# Recognition of an acidic, aromatic surface on phenylalanyl-tRNA synthetase alpha

The target was the alpha subunit of phenylalanyl-tRNA synthetase from *Flavobacterium*, part of the enzyme that attaches phenylalanine to its transfer RNA. The chain studied may be a single domain of it. The structures were computed, and the effect of each sequence change was inferred from a structure-prediction model's view of the interface; nothing was measured.

Target sequence: MLIKDDYKQFSLTINSYEFQFSNFKEDLNWLNITIYAQDYENRWKSSGAFLNTFELVNLYNWFLALKNDSMLSSTRIDFLEHELSFSYKGNEQILIVNLDFNFHPNKDKYVYGVDEEYKINFDLKSLELESILSSLEKDLKKYPIR

Starting binder, 76 residues: MDDEEMQRRAAEVGFLSLAVRLFERDGRPFVEFIAEDRNGRVISLEYELNSLDPDSDDFEEAFSEFLRQARRARHQ

In its modelled complex, the starting design lay against the target mainly through its second helix. The surface it met mixed acidic residues with exposed aromatic rings. Near the end of that helix, the binder's Arg71 and Arg72 formed salt bridges with the target's Glu18 and lay against Phe19, while Arg74 paired with Asp27 and His75 sat among Phe19, Ser22 and Asp27. Further back along the helix, Arg68 met Phe50 and Glu81, and Glu61 hydrogen-bonded to Asn102 despite having the like-charged Glu83 nearby. Asp57 and Asp58 touched Phe101 and Tyr112. Outside the helix, Asp37 rested on Phe24 and Arg38 paired with Glu26. This design was the first reference; each mutant below was compared with the reference of its moment.

## 1. Mutant R68F

The replacement R68F fell in the middle of the binder's second helix. Arg68 had lain against the target's Phe50 and formed a salt bridge with Glu81.

Variant R68F -> predicted affinity: a large loss. The reference was kept. The model no longer placed the binder with confidence, so no new contacts could be read. Phenylalanine could still have offered a surface to Phe50, but it carries no charge to answer Glu81, which probably contributed to the loss.

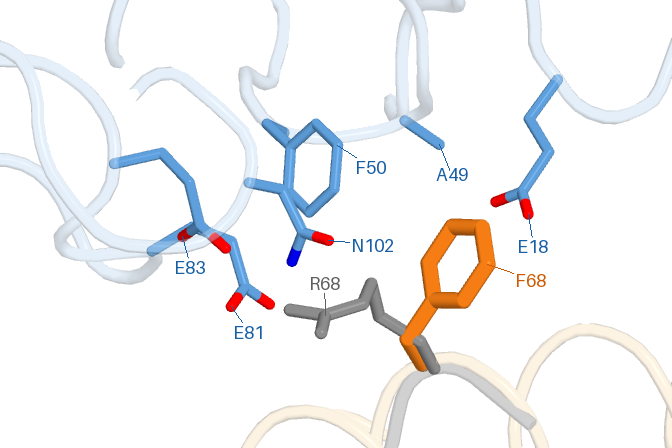
Close-up of R68F laid onto the earlier design's pose, with the old side chain in gray, the new one in orange and target residues Phe50 and Glu81 among those in blue. Dashes in these pictures mark polar contacts in a single prediction; only those that persist from model to model count as bonds in the text.

## 2. Mutant R9M, D57L, R74Q

Three replacements were made together. R9M changed a residue of the first helix that came only loosely near the target's Leu80. D57L removed an acid that touched Phe101 from the second helix. R74Q, near the end of the same helix, replaced an arginine that covered Phe24 and formed a salt bridge with Asp27.

The variant was annotated as strongly affinity-lowering, by prediction, and the reference stood. Its binding arrangement was not resolved with any certainty. Neutral glutamine could not have kept the ionic pairing with Asp27, a plausible part of the problem, but the three effects cannot be separated here.

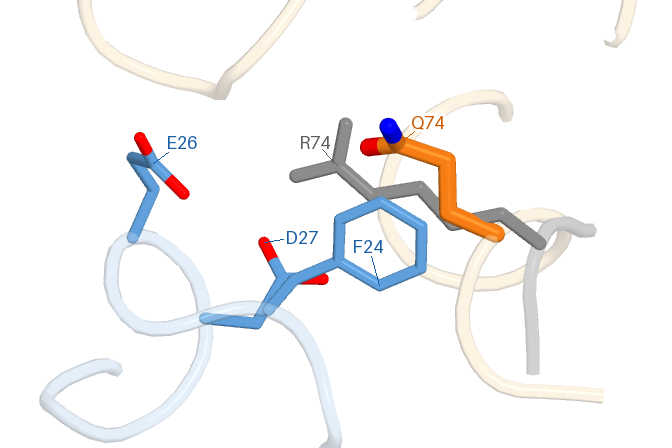
Close-up of R74Q laid onto the earlier design's pose, with target residues Phe24, Glu26 and Asp27.

## 3. Mutant H75V

H75V altered the second helix close to the binder's C-terminus. His75 had rested against the target's Phe19, Ser22 and Asp27, and had hydrogen-bonded to the last two.

Relative to the reference, the predicted affinity of this mutant for the target was greatly lowered, and the replacement was not carried forward. The model gave no dependable placement for Val75. The likely difficulty is that valine's small hydrocarbon side chain can neither hydrogen-bond to Ser22 and Asp27 nor offer an aromatic face to Phe19.

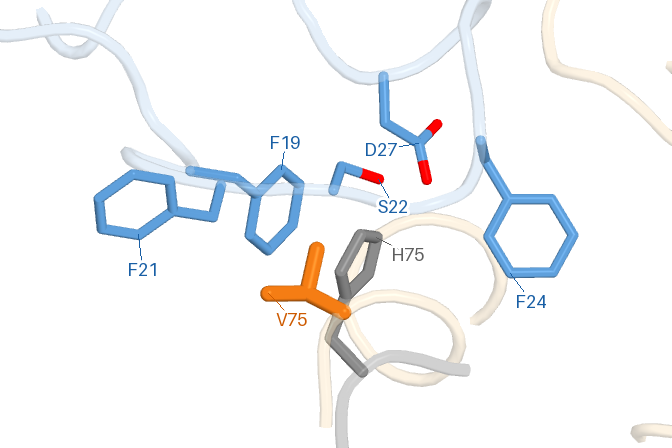
Close-up of H75V laid onto the earlier design's pose, with target residues Phe19, Ser22 and Asp27 among those drawn.

## 4. Mutant R68K

R68K returned to the position of the first mutant, this time keeping the positive charge. In the reference, Arg68 still spanned the target's Phe50 and Glu81.

Variant R68K -> predicted affinity: again a large loss, with the reference unchanged. The complex could not be modelled reliably. Since lysine is also positive, charge alone evidently did not satisfy the model at this position. Arginine's broader, flat charged group may suit a site that pairs an acid with an aromatic ring.

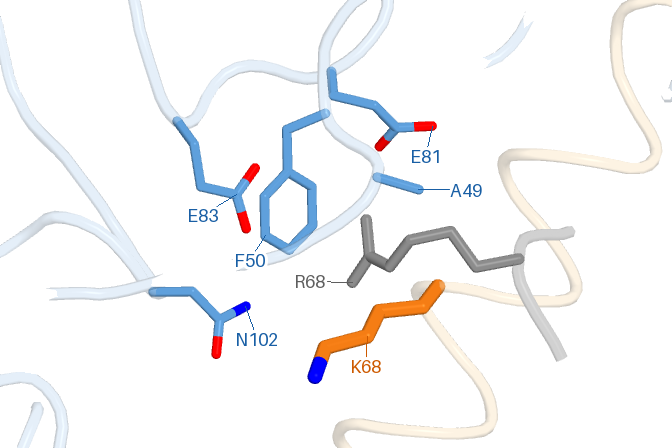
Close-up of R68K, with target residues Phe50 and Glu81 among those drawn.

## 5. Mutant D57R

D57R reversed the charge at the start of the interface's main helix. Asp57 had touched the target's Phe101 and made no polar contact.

This variant was annotated as affinity-enhancing, a predicted gain, and it became the new reference. Arg57 kept the contact with Phe101 and added a salt bridge with Asp100, a hydrogen bond to Tyr110 and another to the backbone of Asp115. The probable reason is electrostatic: an acid facing an acidic patch had given way to a base.

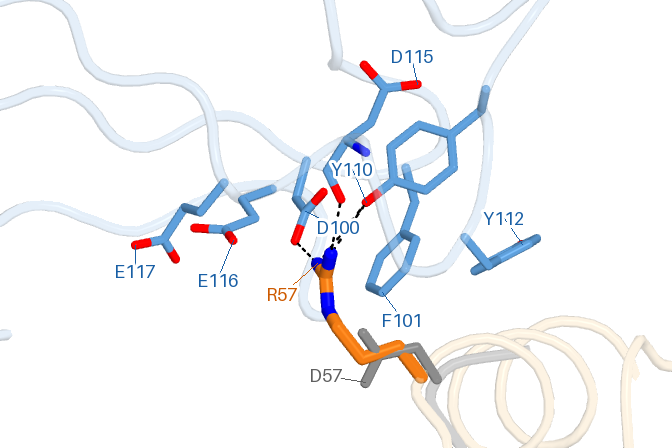
Close-up of D57R, with target residues Asp100, Phe101, Tyr110 and Asp115 among those drawn.

## 6. Mutant H75W

H75W placed a large aromatic side chain where His75 had touched the target's Phe19, Ser22 and Asp27 and hydrogen-bonded to Ser22.

Relative to the new reference, the predicted affinity was greatly lowered, so histidine was retained. Trp75 did find a place in the model: it stacked against Phe19 and hydrogen-bonded to the backbone of Phe21. The contacts with Ser22 and Asp27 were gone, however, and at the far end of the helix Arg57 no longer touched Phe101. These losses may have outweighed what tryptophan brought, although they hardly seem to account for so large a drop.

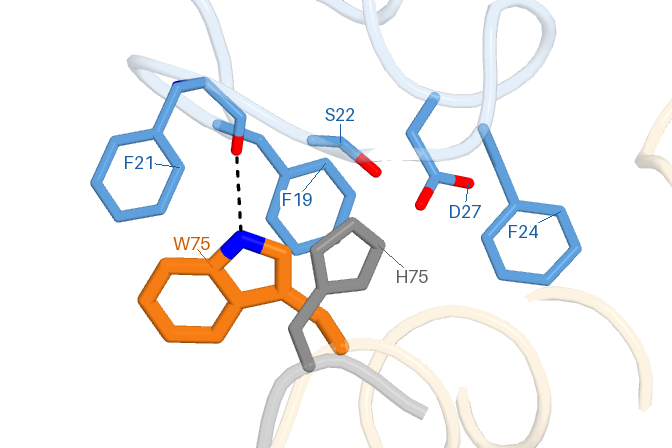
Close-up of H75W, with target residues Phe19, Phe21, Ser22 and Asp27 among those drawn.

## 7. Mutant E12F

E12F changed the first helix, which lay at the edge of the interface. Glu12 had come only loosely near the target's Glu26 and Leu80.

Variant E12F -> predicted affinity: parity. The reference was not replaced. Phe12 settled against Leu80, and the neighbouring Val13 of the binder gained contact with Trp30. A hydrophobic ring suits Leu80 better than a carboxylate does, yet here the added contact brought no clear predicted benefit.

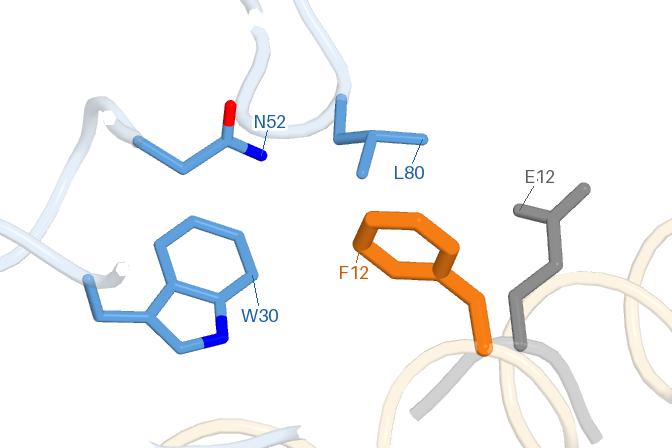
Close-up of E12F, with target residues Trp30, Asn52 and Leu80.

## 8. Mutant R74N

R74N tested the arginine near the end of the second helix by itself. Arg74 had covered the target's Phe24 and paired with Asp27.

The variant was annotated as strongly affinity-lowering in the prediction, and the reference remained. No trustworthy arrangement emerged for Asn74. Asparagine is shorter and uncharged, so it probably could neither cover Phe24 as well nor form the salt bridge with Asp27.

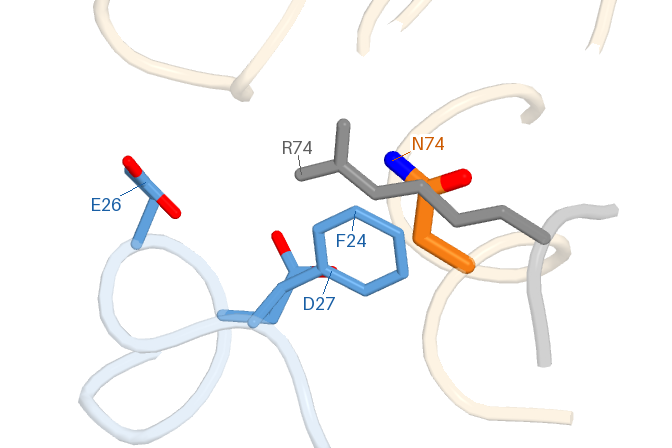
Close-up of R74N laid onto the earlier design's pose, with target residues Phe24, Glu26 and Asp27.

## 9. Mutant H75P

H75P put proline near the end of the second helix, in place of the histidine that met the target's Phe19, Ser22 and Asp27 and hydrogen-bonded to Ser22.

Relative to the reference, the predicted affinity was greatly lowered, and the mutant was set aside. The modelled complex was too uncertain to yield contacts. Proline has no polar side chain with which to replace the hydrogen bond to Ser22, and it fits poorly within helices; either could have contributed.

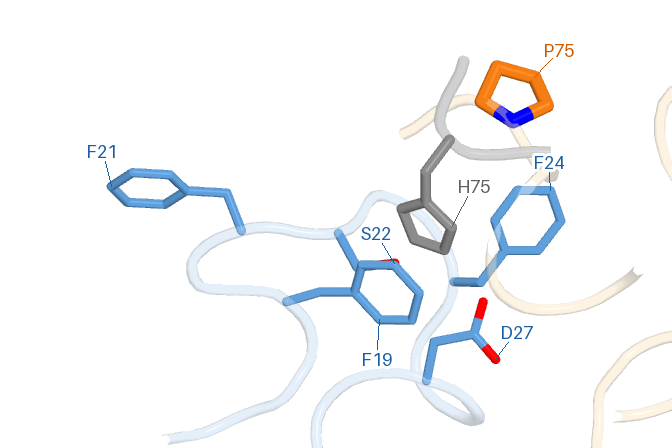
Close-up of H75P laid onto the earlier design's pose, with target residues Phe19, Ser22 and Asp27 among those drawn.

## 10. Mutant R57I, R71K, R74H

Three arginines of the second helix were replaced together. Arg57 had engaged the target's Asp100, Phe101, Tyr110 and the backbone of Asp115. Arg71 had formed salt bridges with Glu18 and Glu81, lain against Phe19 and Trp30, and hydrogen-bonded to the backbone of Ala49. Arg74 had covered Phe24 and paired with Asp27.

Variant R57I, R71K, R74H -> predicted affinity: a large loss. The reference was unchanged, and the model offered no firm view of the new side chains. Isoleucine could not form Arg57's salt bridge, which may have contributed, but the combination does not show how much each replacement cost.

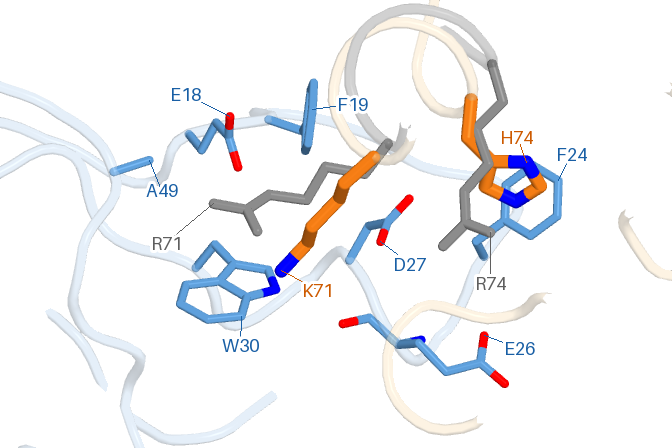
Close-up of R71K and R74H laid onto the earlier design's pose, with target residues Glu18, Phe19, Phe24, Asp27 and Trp30 among those drawn.

## 11. Mutant V13A, N50T, R71L

This mutant combined V13A in the first helix, N50T in a loop and R71L in the second helix. Val13 had been only loosely near the target's Glu26 and Asp27, and Asn50 similarly near Tyr112. Arg71 had been far more engaged, with Glu18, Glu81, Phe19, Trp30 and the backbone of Ala49.

The variant was annotated as strongly affinity-lowering, again by prediction, and was not adopted. The binder's placement became unreliable. Leucine cannot pair with Glu18 or Glu81, so R71L is a reasonable suspect, though not an isolated one.

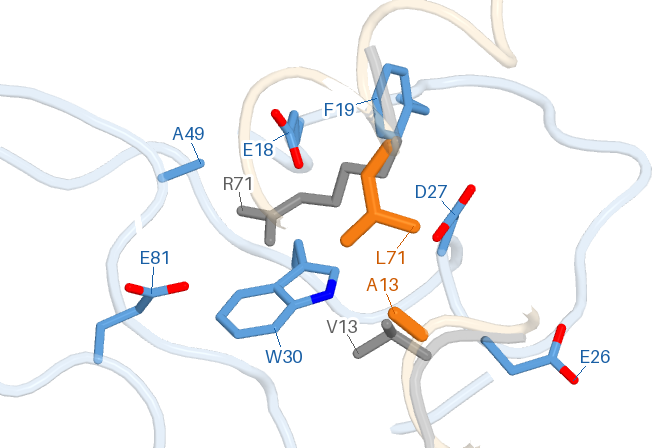
Close-up of R71L and V13A laid onto the earlier design's pose, with target residues Glu18, Phe19, Trp30 and Glu81 among those drawn.

## 12. Mutant R74K

R74K kept a positive charge near the end of the second helix, where Arg74 had covered the target's Phe24 and formed its salt bridge with Asp27.

Relative to the reference, the predicted affinity was greatly lowered, and arginine was kept. The model could not settle on a pose. As at position 68, positive charge alone was apparently not enough; arginine's larger, flatter charged group may be better suited to meeting Phe24 and Asp27 together.

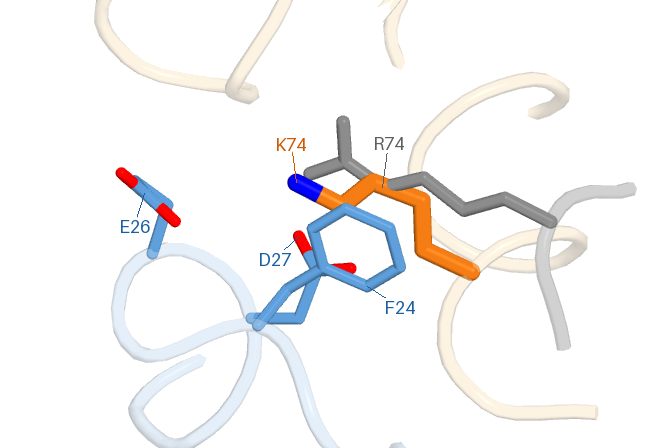
Close-up of R74K laid onto the earlier design's pose, with target residues Phe24, Glu26 and Asp27.

## 13. Mutant R21V, D58E, H75W

Three replacements were again combined. R21V changed a residue of the first strand with no steady target contact. D58E lengthened an acidic side chain that touched the target's Tyr112. H75W once more replaced the histidine beside Phe19, Ser22 and Asp27.

Variant R21V, D58E, H75W -> predicted affinity: a gain. All three replacements passed into the new reference. Glu58 still touched Tyr112, and Val21 remained away from the target. Trp75 lay against Phe19 and Ser22 and hydrogen-bonded to the backbone of Phe21. Tryptophan's aromatic surface suits Phe19, but H75W alone had fared much worse, and the contacts do not reveal which companion, if either, made the difference.

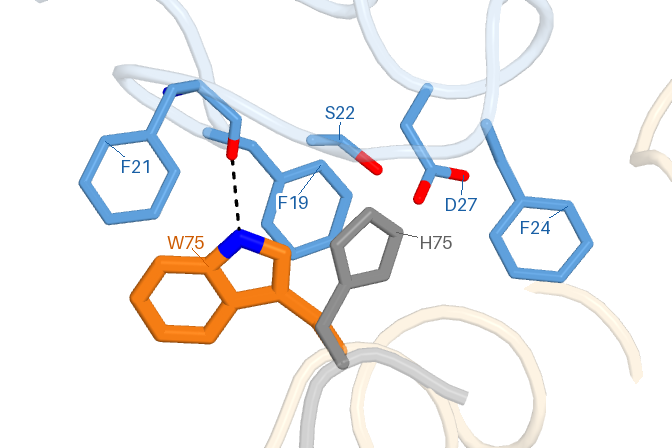
Close-up of H75W, with target residues Phe19, Phe21 and Ser22 among those drawn.

## 14. Mutant L16G

L16G removed a hydrophobic side chain from the first strand. Leu16 had made no steady contact with the target.

The variant was annotated as affinity-preserving, a prediction of parity, and the reference was retained. Gly16 likewise made no steady contact, which is consistent with a position that plays little direct part in recognition.

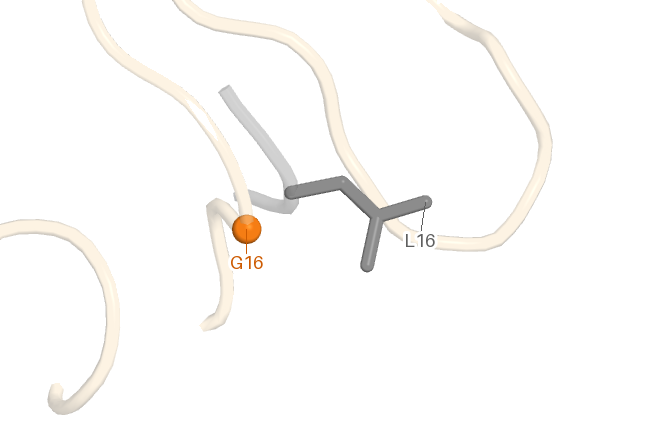
Close-up of L16G, where no target residue is close enough to be drawn.

## 15. Mutant E65A

E65A shortened a side chain in the second helix. Glu65 had approached the target's Asn102 without a firm contact.

Relative to the reference, the predicted affinity was greatly lowered, and glutamate was kept. Confidence in the placement of the complex was lost. Alanine removes both charge and polarity, but Glu65's slight contact does not explain so large an effect.

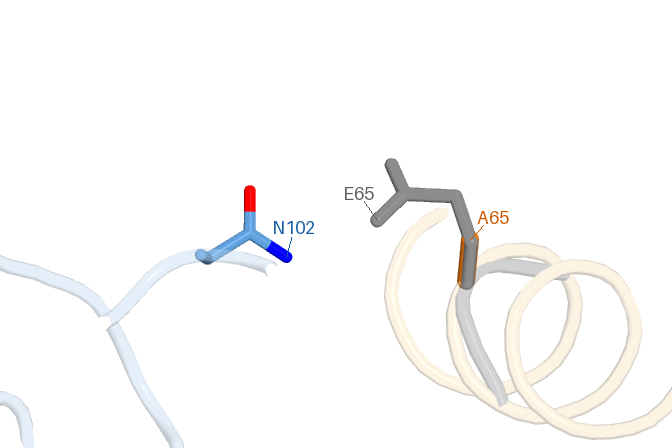
Close-up of E65A laid onto the earlier design's pose, with target residue Asn102.

## 16. Mutant E12F

E12F was examined again, now in the reference carrying Val21, Glu58 and Trp75. Glu12 was still only loosely near the target's Glu26 and Leu80.

Variant E12F -> predicted affinity: a gain, and the replacement was carried forward. Phe12 now lay against both Trp30 and Leu80. In the earlier background it had met only Leu80, so the added aromatic contact may explain part of the difference.

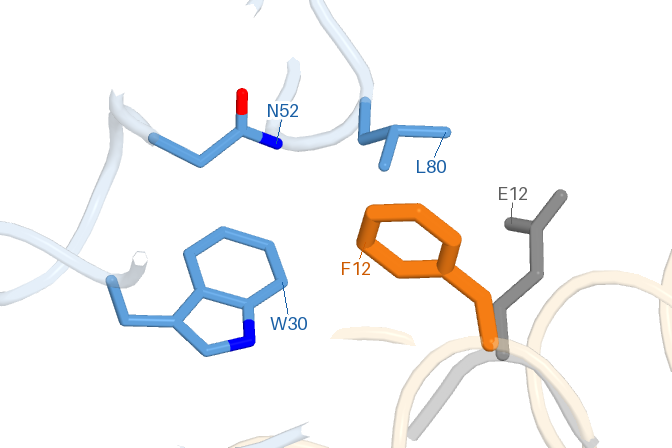
Close-up of E12F, with target residues Trp30, Asn52 and Leu80.

## The resulting design

This last mutant was the best overall, with a predicted affinity far above that of the starting design. It carried E12F, R21V, D57R, D58E and H75W.

Final binder: MDDEEMQRRAAFVGFLSLAVVLFERDGRPFVEFIAEDRNGRVISLEYELNSLDPDSREFEEAFSEFLRQARRARWQ

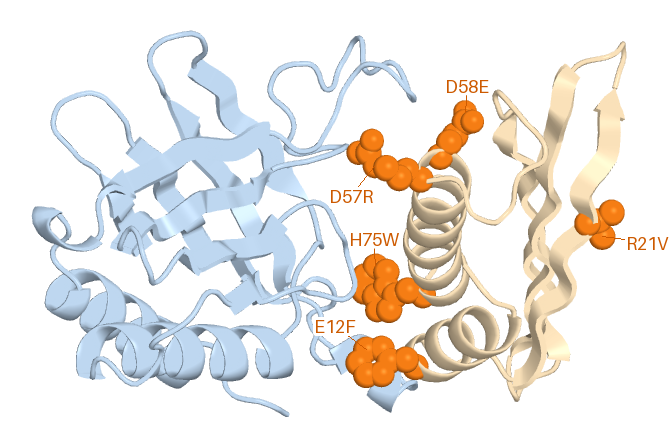
The whole final complex, with the target in pale blue, the binder in pale orange and the side chains that differ from the start as orange spheres.

## What this target wants from a binder

The predictions favored a helix rich in arginine, set against a surface where acids and aromatic rings alternate. Arginine was favored at positions 68 and 74, where it met Phe50 with Glu81 and Phe24 with Asp27. Lysine did not substitute for it at either place, nor did the uncharged residues tried there alone, phenylalanine at 68 and asparagine at 74. Arginine at 57 was also favored, facing Asp100, Phe101, Tyr110 and Asp115. Leucine and isoleucine there appeared only in poorly predicted combinations, so their own cost is unknown.

Arg71, which engaged Glu18, Glu81, Phe19 and Trp30, seems best kept, although its replacements were never tested alone. Arg72 made similar contacts with Glu18 and Phe19 but was not varied.

At position 75, the predictions favored an aromatic side chain able to hydrogen-bond and disfavored valine and proline. Tryptophan was favorable only alongside R21V and D58E, so its value depends on context. At position 12, phenylalanine suited Trp30 and Leu80, with a benefit that likewise appeared only in the later background.

Glu65 is best left in place, even though its contacts do not show why. Position 16, away from the target, tolerated glycine. The main things to avoid, on these predictions, are neutral residues or lysine at 68 and 74, and the assumption that a replacement will behave the same way in every background.